Interviewer: The target is a DUF1971 domain-containing protein from Sphingomonadales, possibly just one domain of it. Its sequence is: MTEPYKSTPEFDQDSLPDALRKAHSTKEGVWGLLVVGKGAVRLVFHEPRREVSVRPGQPAVIPPQAVHHVETDGPMLMHVEFHTHDPSSAAG

The starting nanobody is: EVKLVESGGGLVQPGGSLRLSCAASGSLSNLFSAGWYRQTPGKQRDLVADILTSGSTDYGDSVKGRFTISRDNTKNTVYLQMNSLKPEDTAVYYCYGLDYEYGQYWGQGTQVTVSS

In silico complex, binder last:
């Protein structure tokens, strides 16, 4: 398992950038890992549509170029880690 | 690193128009989202408009139909065309950028005042 090459600051329900609440994607070759420290976040993928409830200890992978957005429902803390390969694929 | 500089603010009469510009020091294509927020004293910054590299736009409810955001990658500039201005539009307008690794960049702000 490799370390992320970058991590965002922690966001709460008020500081989460508005653009992340709208359809967007990472660049080719860039994997995101959505990590929740408190509360829950709904990660919504658009094609095919599926929703993932992300909670502490249950980080979610965002594949390169996957169109998605983030929804919040109440207080939460999250950050995103960026990787050059699938962070969930480590032999473990 | 991206540096954002606003221009075009000023005093305008109700019903008038104003065009704000935001020049980026780096390539505008490095910003996944670029746009404008505004703030009145004692209040939090509110979204006015943003535009994604995809071309997708979003607007605050109070400005829909009156304001238009655009970007010119050749000039590394984001524009906000403000029409049918109202006294309620009076605020400091900040250019904003969000890069693909969610780094946030803010301009210094430009004052827009709508008054007779």
């Amino acid at each position: 398992m490799t370390e992320p090459y970058k991590s965002t600051p922690e966001f709460d329900q008020d500081s989460l950038p508005d653009a992340l609440r709208k359809a967007h994607s990472t660049k080719e070759g860039v994997w995101g890992l959505l990590v929740v420290g408190k509360g829950a976040v709904r990660l919504v993928f658009h094609e095919p549509r599926r929703e993932v409830s992300v909670r502490p200890g249950q980080p979610a992978v965002i594949p390169p170029q996957a169109v998605h957005h983030v929804e919040t429902d109440g207080p939460m803390l999250m950050h995103v880690e960026f990787h050059t390969h699938d962070p969930s694929s480590a032999a473990g | 690193e991206v540096k954002l500089v606003e221009s075009g603010g000023g005093l305008v009469q109700p019903g008038g128009s104003l065009r704000l510009s935001c020049a980026a020091s780096g390539s505008l294509s490095n910003l996944f989202s670029a746009g404008w927020y505004r703030q009145t004293p004692g209040k939090q910054r509110d979204l006015v408009a943003d535009i994604l590299t995809s071309g997708s736009t979003d607007y605050g409810d109070s400005v829909k139909g009156r304001f238009t955001i655009s970007r010119d990658n050749t000039k590394n500039t984001v524009y906000l065309q403000m029409n049918s201005l109202k006294p309620e539009d009076t605020a400091v307008y900040y250019c904003y950028g969000l890069d693909y690794e969610y780094g946030q960049y803010w301009g210094q702000g430009t004052q827009v005042t709508v008054s007779s």

With each chain numbered sequentially, rather than by an antibody scheme, where is the site?

Designer: It spans the target's helical D18, A19 and L20, strand residues including Y5, K6, T8, V80 and F82, and loop residues including P17 and K22 through K27. Every structure and binding outcome here is computed, not measured.

Interviewer: The first round changes the binder's D to H at position 58, L to R at 98 and Y to L at 102. Does that raise binding?

Designer: It doesn't; predicted binding falls sharply, with no reliable pose. In the parent, our best design so far, D58 forms a salt bridge with target K22 and L98 touches target P17. Y102 nestles among target T8, L20, V80 and F82 and hydrogen-bonds to H24. Any of these changes could be responsible.

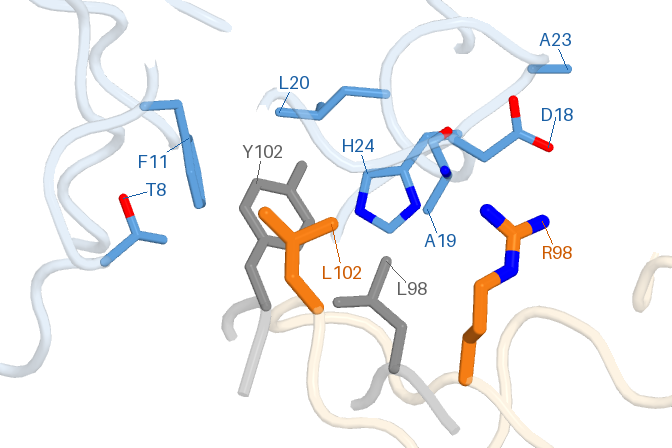
Y to L at 102 and L to R at 98, old side chains gray and new orange, with target residues including L20 and H24 in blue. Dashes in these pictures mark polar contacts in a single prediction; some don't hold up in repeat predictions, and the text doesn't count them.

Interviewer: Do Y to N at position 96 and Y to V at 100 help or hurt?

Designer: They hurt badly in the prediction, leaving the pose uncertain. The parent's Y96 only grazes target P17, while Y100 lies against target K27. A ring suits lysine's long aliphatic stem, but either loss could matter.

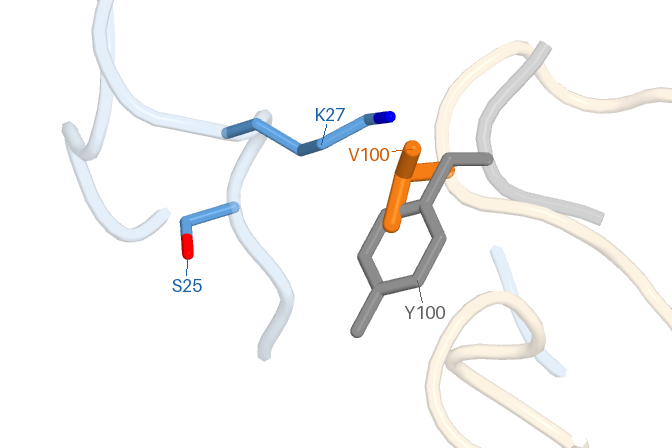
Y to V at 100, with target S25 and K27.

Interviewer: Should I prioritize L to W at position 98?

Designer: No; predicted binding plunges, and no dependable pose emerges. The CDR3 leucine rests against target P17, where tryptophan is probably too bulky.

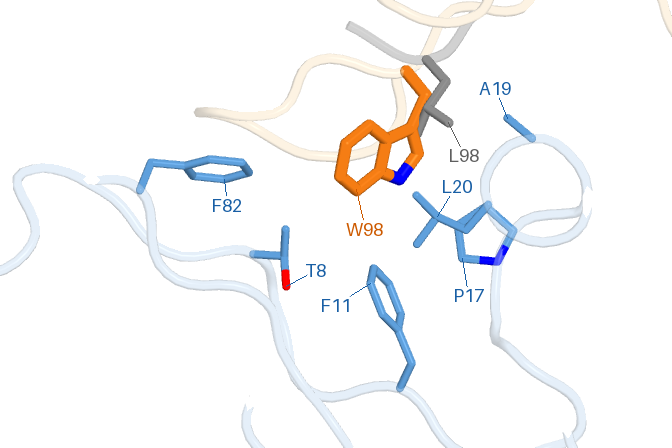
L to W at 98, with target P17, A19 and L20.

Interviewer: Does L to M at position 98 raise binding?

Designer: It doesn't; it lowers predicted binding. Methionine keeps target P17 and also reaches L20, so contacts don't explain the drop. A compact, less flexible side chain may fit better.

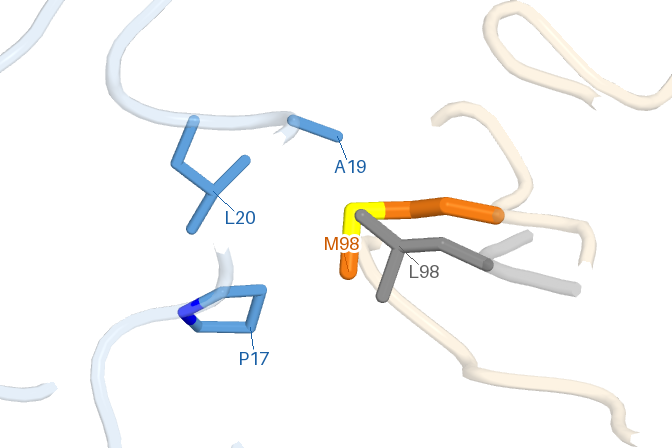
L to M at 98, with target P17, A19 and L20.

Interviewer: Do F to D at position 32 and Y to N at 102 help or hurt?

Designer: They hurt greatly in the model, which cannot place the binder reliably. The parent's F32, in CDR1, covers target A19, L20 and H24, adjoining Y102's patch. Small polar groups probably replace these rings poorly on a largely nonpolar surface.

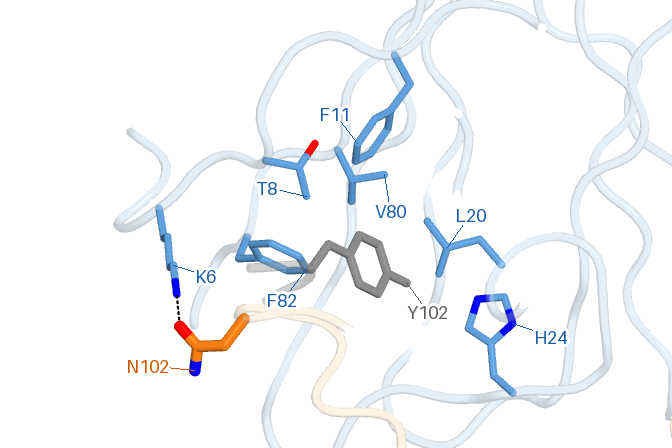
Y to N at 102, with target L20, H24, V80 and F82.

Interviewer: Should I prioritize F to K at position 32, Y to T at 100 and Y to F at 102?

Designer: No; predicted binding drops steeply, and the pose is unresolved. F102 lacks the hydroxyl available for bonding to target H24, K32 brings charge toward the target's helix, and T100 offers target K27 no ring. Their effects can't be separated.

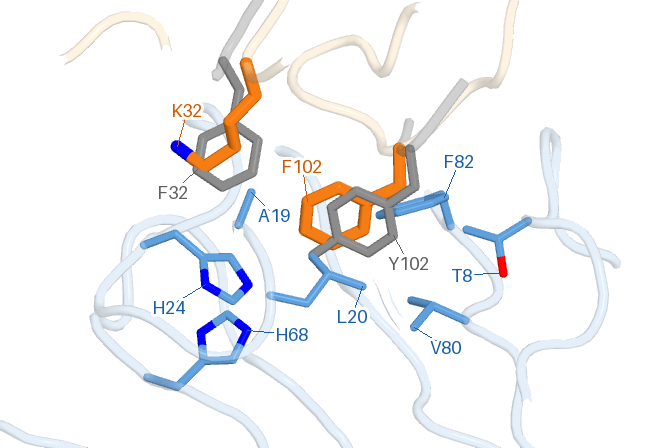
Y to F at 102 and F to K at 32, with target A19, L20 and H24.

Interviewer: Do Y to H at position 96, Y to D at 100 and E to D at 101 raise binding?

Designer: They don't; predicted binding is far weaker, without a trustworthy pose. The parent's E101 hydrogen-bonds to target Y5, pairs with K6 and touches F82. Aspartate keeps the charge but may fall short, though both tyrosines change too.

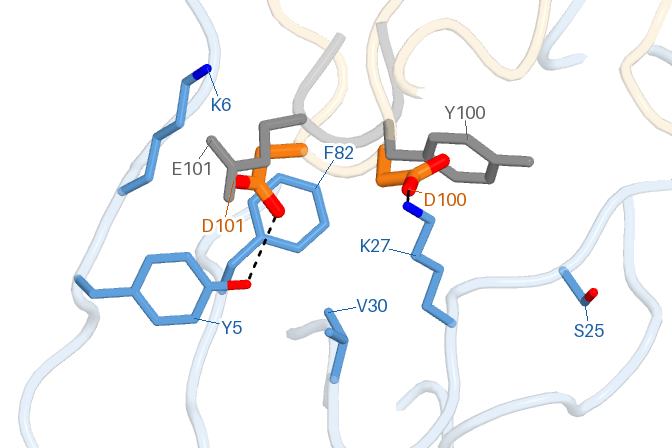
E to D at 101 and Y to D at 100, with target Y5, K6 and K27.

Interviewer: Do L to M at position 52, L to I at 98 and G to E at 103 help or hurt?

Designer: They help predicted binding, and this becomes the parent. Where glycine had no steady contact, E103 forms a salt bridge with target K6. I98 keeps target P17, which binder Q104 now touches too. M52, in CDR2, skims target K22 and H24 as well as leucine's A19 and A23. The added charge pair is a plausible contributor, but isn't isolated.

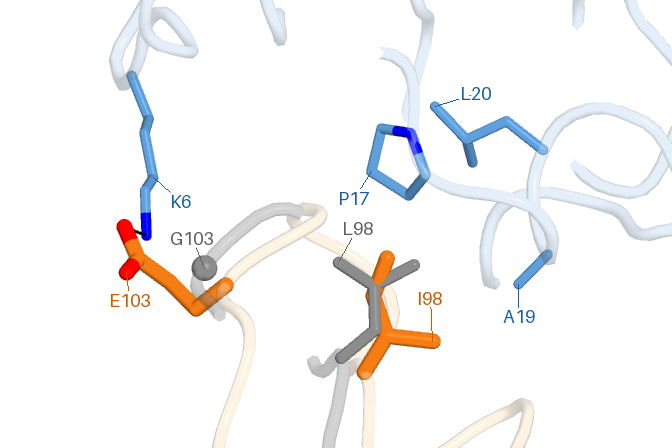
L to I at 98 and G to E at 103, with target K6 and P17.

Interviewer: Should I prioritize D to F at position 50, I to P at 98 and E to D at 101?

Designer: No; predicted binding falls heavily, with no convincing pose. F50 cannot keep aspartate's salt bridge to target K22, proline may distort CDR3 beside target P17, and D101 shortens the reach toward target K6.

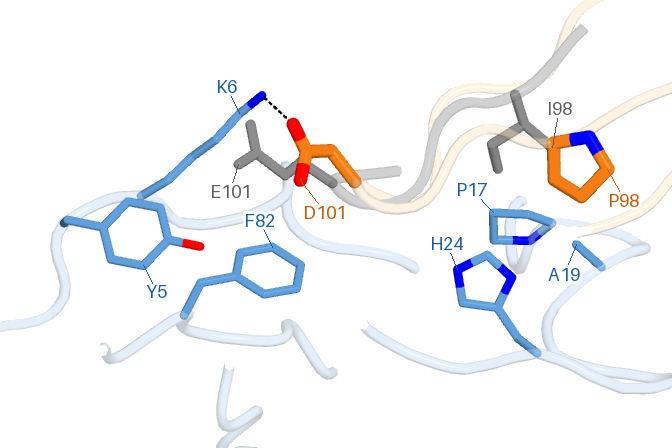
E to D at 101 and I to P at 98, with target Y5, K6 and P17.

Interviewer: Do D to N at positions 50 and 58 and Y to S at 100 raise binding?

Designer: They don't; predicted binding is much lower and the placement uncertain. Both parent aspartates pair with target K22, and asparagine keeps their shape without their charge. That may be costly, though so may losing the ring against target K27.

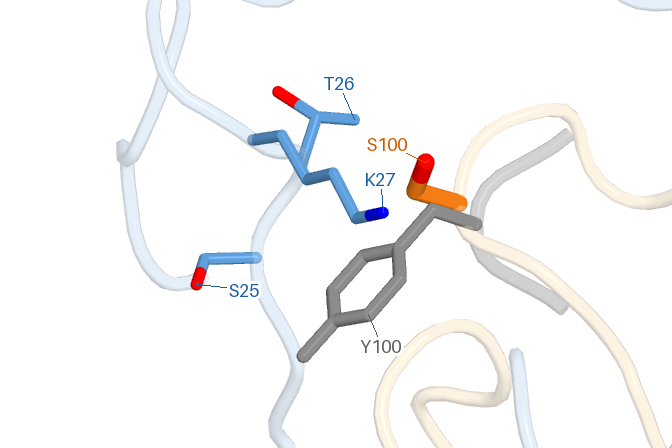
Y to S at 100, with target S25, T26 and K27.

Interviewer: Does A to V at position 34 help or hurt?

Designer: It helps predicted binding and is carried forward. Neither side chain steadily touches the target, so contacts don't explain it. Valine might brace CDR1 from within.

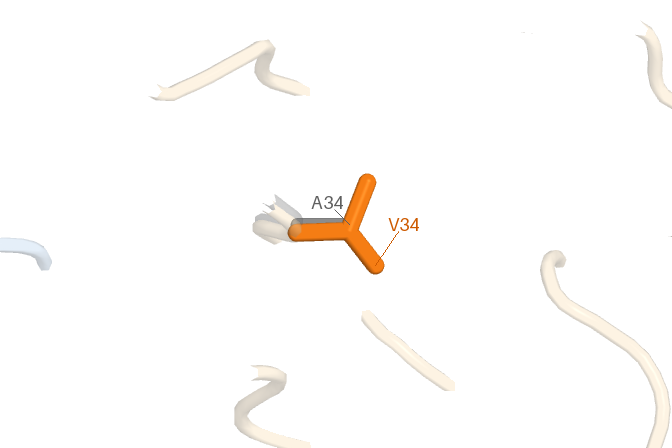
A to V at 34, with no target residue close enough to draw.

Interviewer: Should I prioritize F to I at position 32 and S to A at 33?

Designer: Yes; predicted binding rises, giving a new parent. I32 keeps target H24 but gives up A19 and L20, while A33, like serine, just brushes A19. Binder M52 now settles against target A19 and K22, and Y100 gains target T26. Perhaps the smaller side chains let their neighbors sit closer.

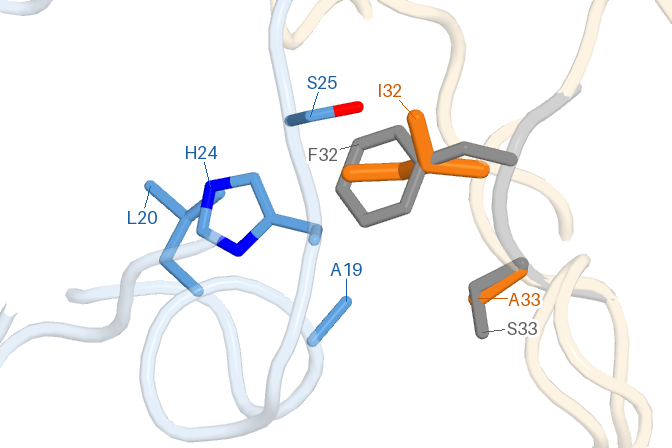
F to I at 32 and S to A at 33, with target A19, L20 and H24.

Interviewer: Do M to D at position 52 and E to G at 103 raise binding?

Designer: They don't; they lower predicted binding. D52 loses methionine's hold on target A19 and K22, only grazing A23, and G103 loses the salt bridge to target K6. Binder I98 picks up target A19, apparently not enough to compensate.

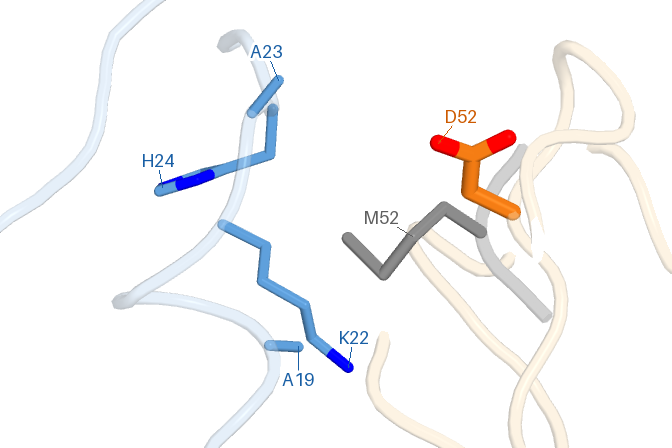
M to D at 52, with target A19, K22 and A23.

Interviewer: Does Q to M at position 104 help or hurt?

Designer: It hurts predicted binding. Both side chains rest against target P17, so the contacts offer no explanation.

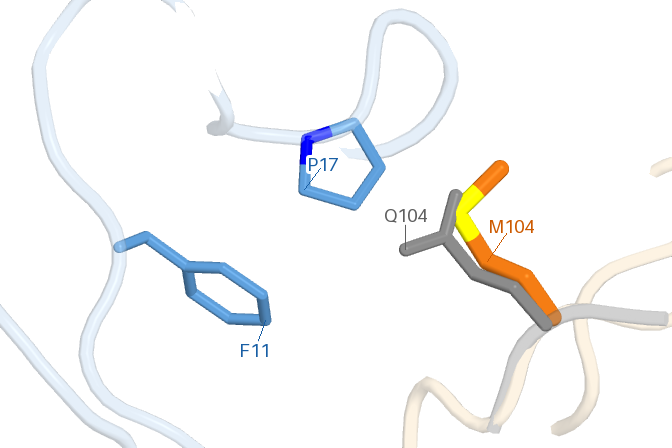
Q to M at 104, with target F11 and P17.

Interviewer: Should I prioritize M to F at position 52?

Designer: No; predicted binding falls. Phenylalanine meets target A19 and K22 just as methionine does, leaving the cause unclear. A flexible chain may follow that surface better.

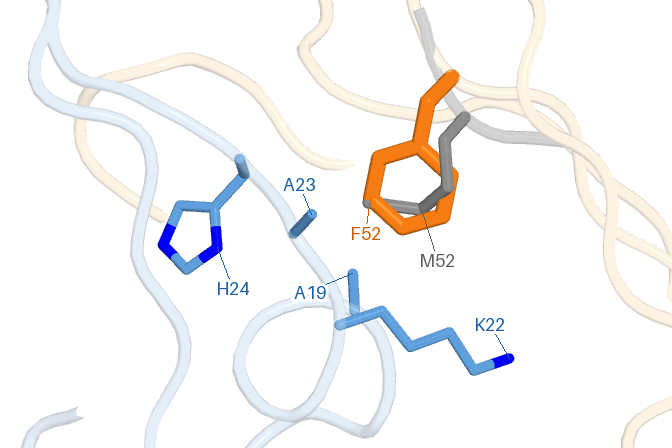
M to F at 52, with target A19 and K22.

Interviewer: Does I to R at position 32 raise binding?

Designer: It doesn't; predicted binding drops sharply. Arginine keeps target H24 and adds a hydrogen bond to the S25 backbone. But binder M52 loses target A19 and K22, and Y100 loses target T26, suggesting the long, charged side chain unseats its neighbors.

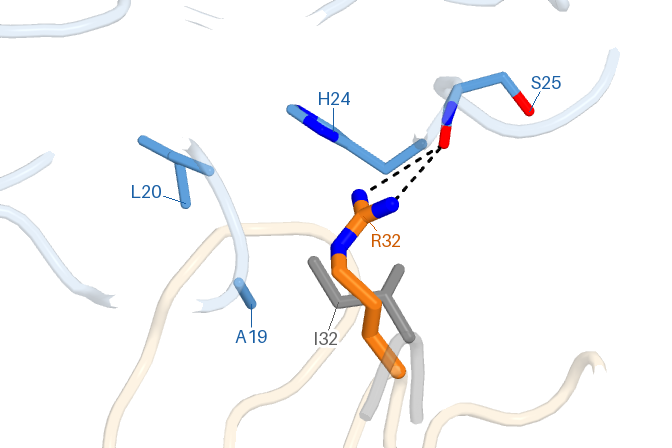
I to R at 32, with target H24 and S25.

Interviewer: Do N to L at position 30, A to L at 33 and Q to G at 104 help or hurt?

Designer: They hurt predicted binding severely. L30 loses a faint contact with target K27, and G104 loses target P17. L33 and I32 now press against target A19, but framework Y37 loses its hydrogen bond to target D18, D58 loses its packing with target K22, and D50 sits near the like-charged target D18. Added bulk at 33 may shift the binder, though it isn't tested alone.

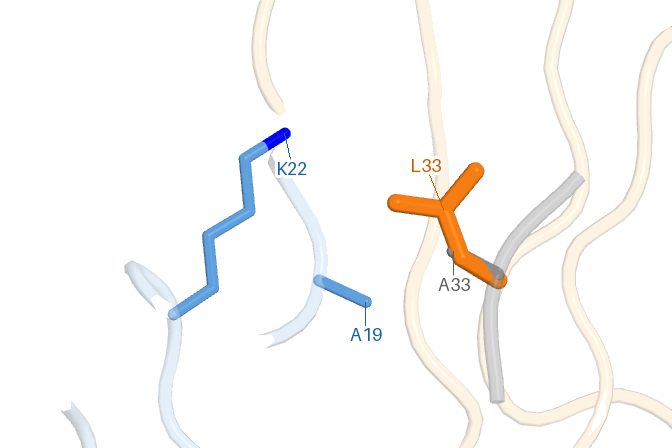
A to L at 33, with target A19 and K22.

Interviewer: Which design is best overall?

Designer: The one combining I32, A33, V34, M52, I98 and E103. It is predicted to bind far better than the start, with a confidently modelled interface. Its sequence is: EVKLVESGGGLVQPGGSLRLSCAASGSLSNLIAVGWYRQTPGKQRDLVADIMTSGSTDYGDSVKGRFTISRDNTKNTVYLQMNSLKPEDTAVYYCYGIDYEYEQYWGQGTQVTVSS

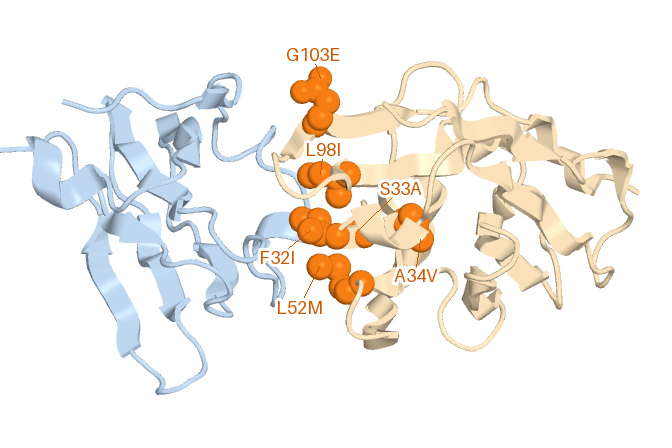
The final complex, target pale blue and binder pale orange, with side chains that differ from the start as orange spheres.

Interviewer: What does this target want from a binder?

Designer: The predictions favor acids facing its lysines: D50 and D58 for target K22, and E101 and E103 for target K6. They favor Y102 on the target's L20, V80 and F82 patch with a hydrogen bond to H24, Y100 along target S25 to K27, and Y37 bonding to target D18. Most evidence for these comes from combined changes or contacts alone.

Around the target's helix and adjoining loops, they favor modest nonpolar side chains, I32, A33, M52 and I98, with Q104 beside target P17 and V34 away from the interface. They disfavor charge at binder position 32, a ring at 52, and methionine at 98 or 104, and they strongly disfavor tryptophan at 98. An added contact alone is no reason to expect tighter binding.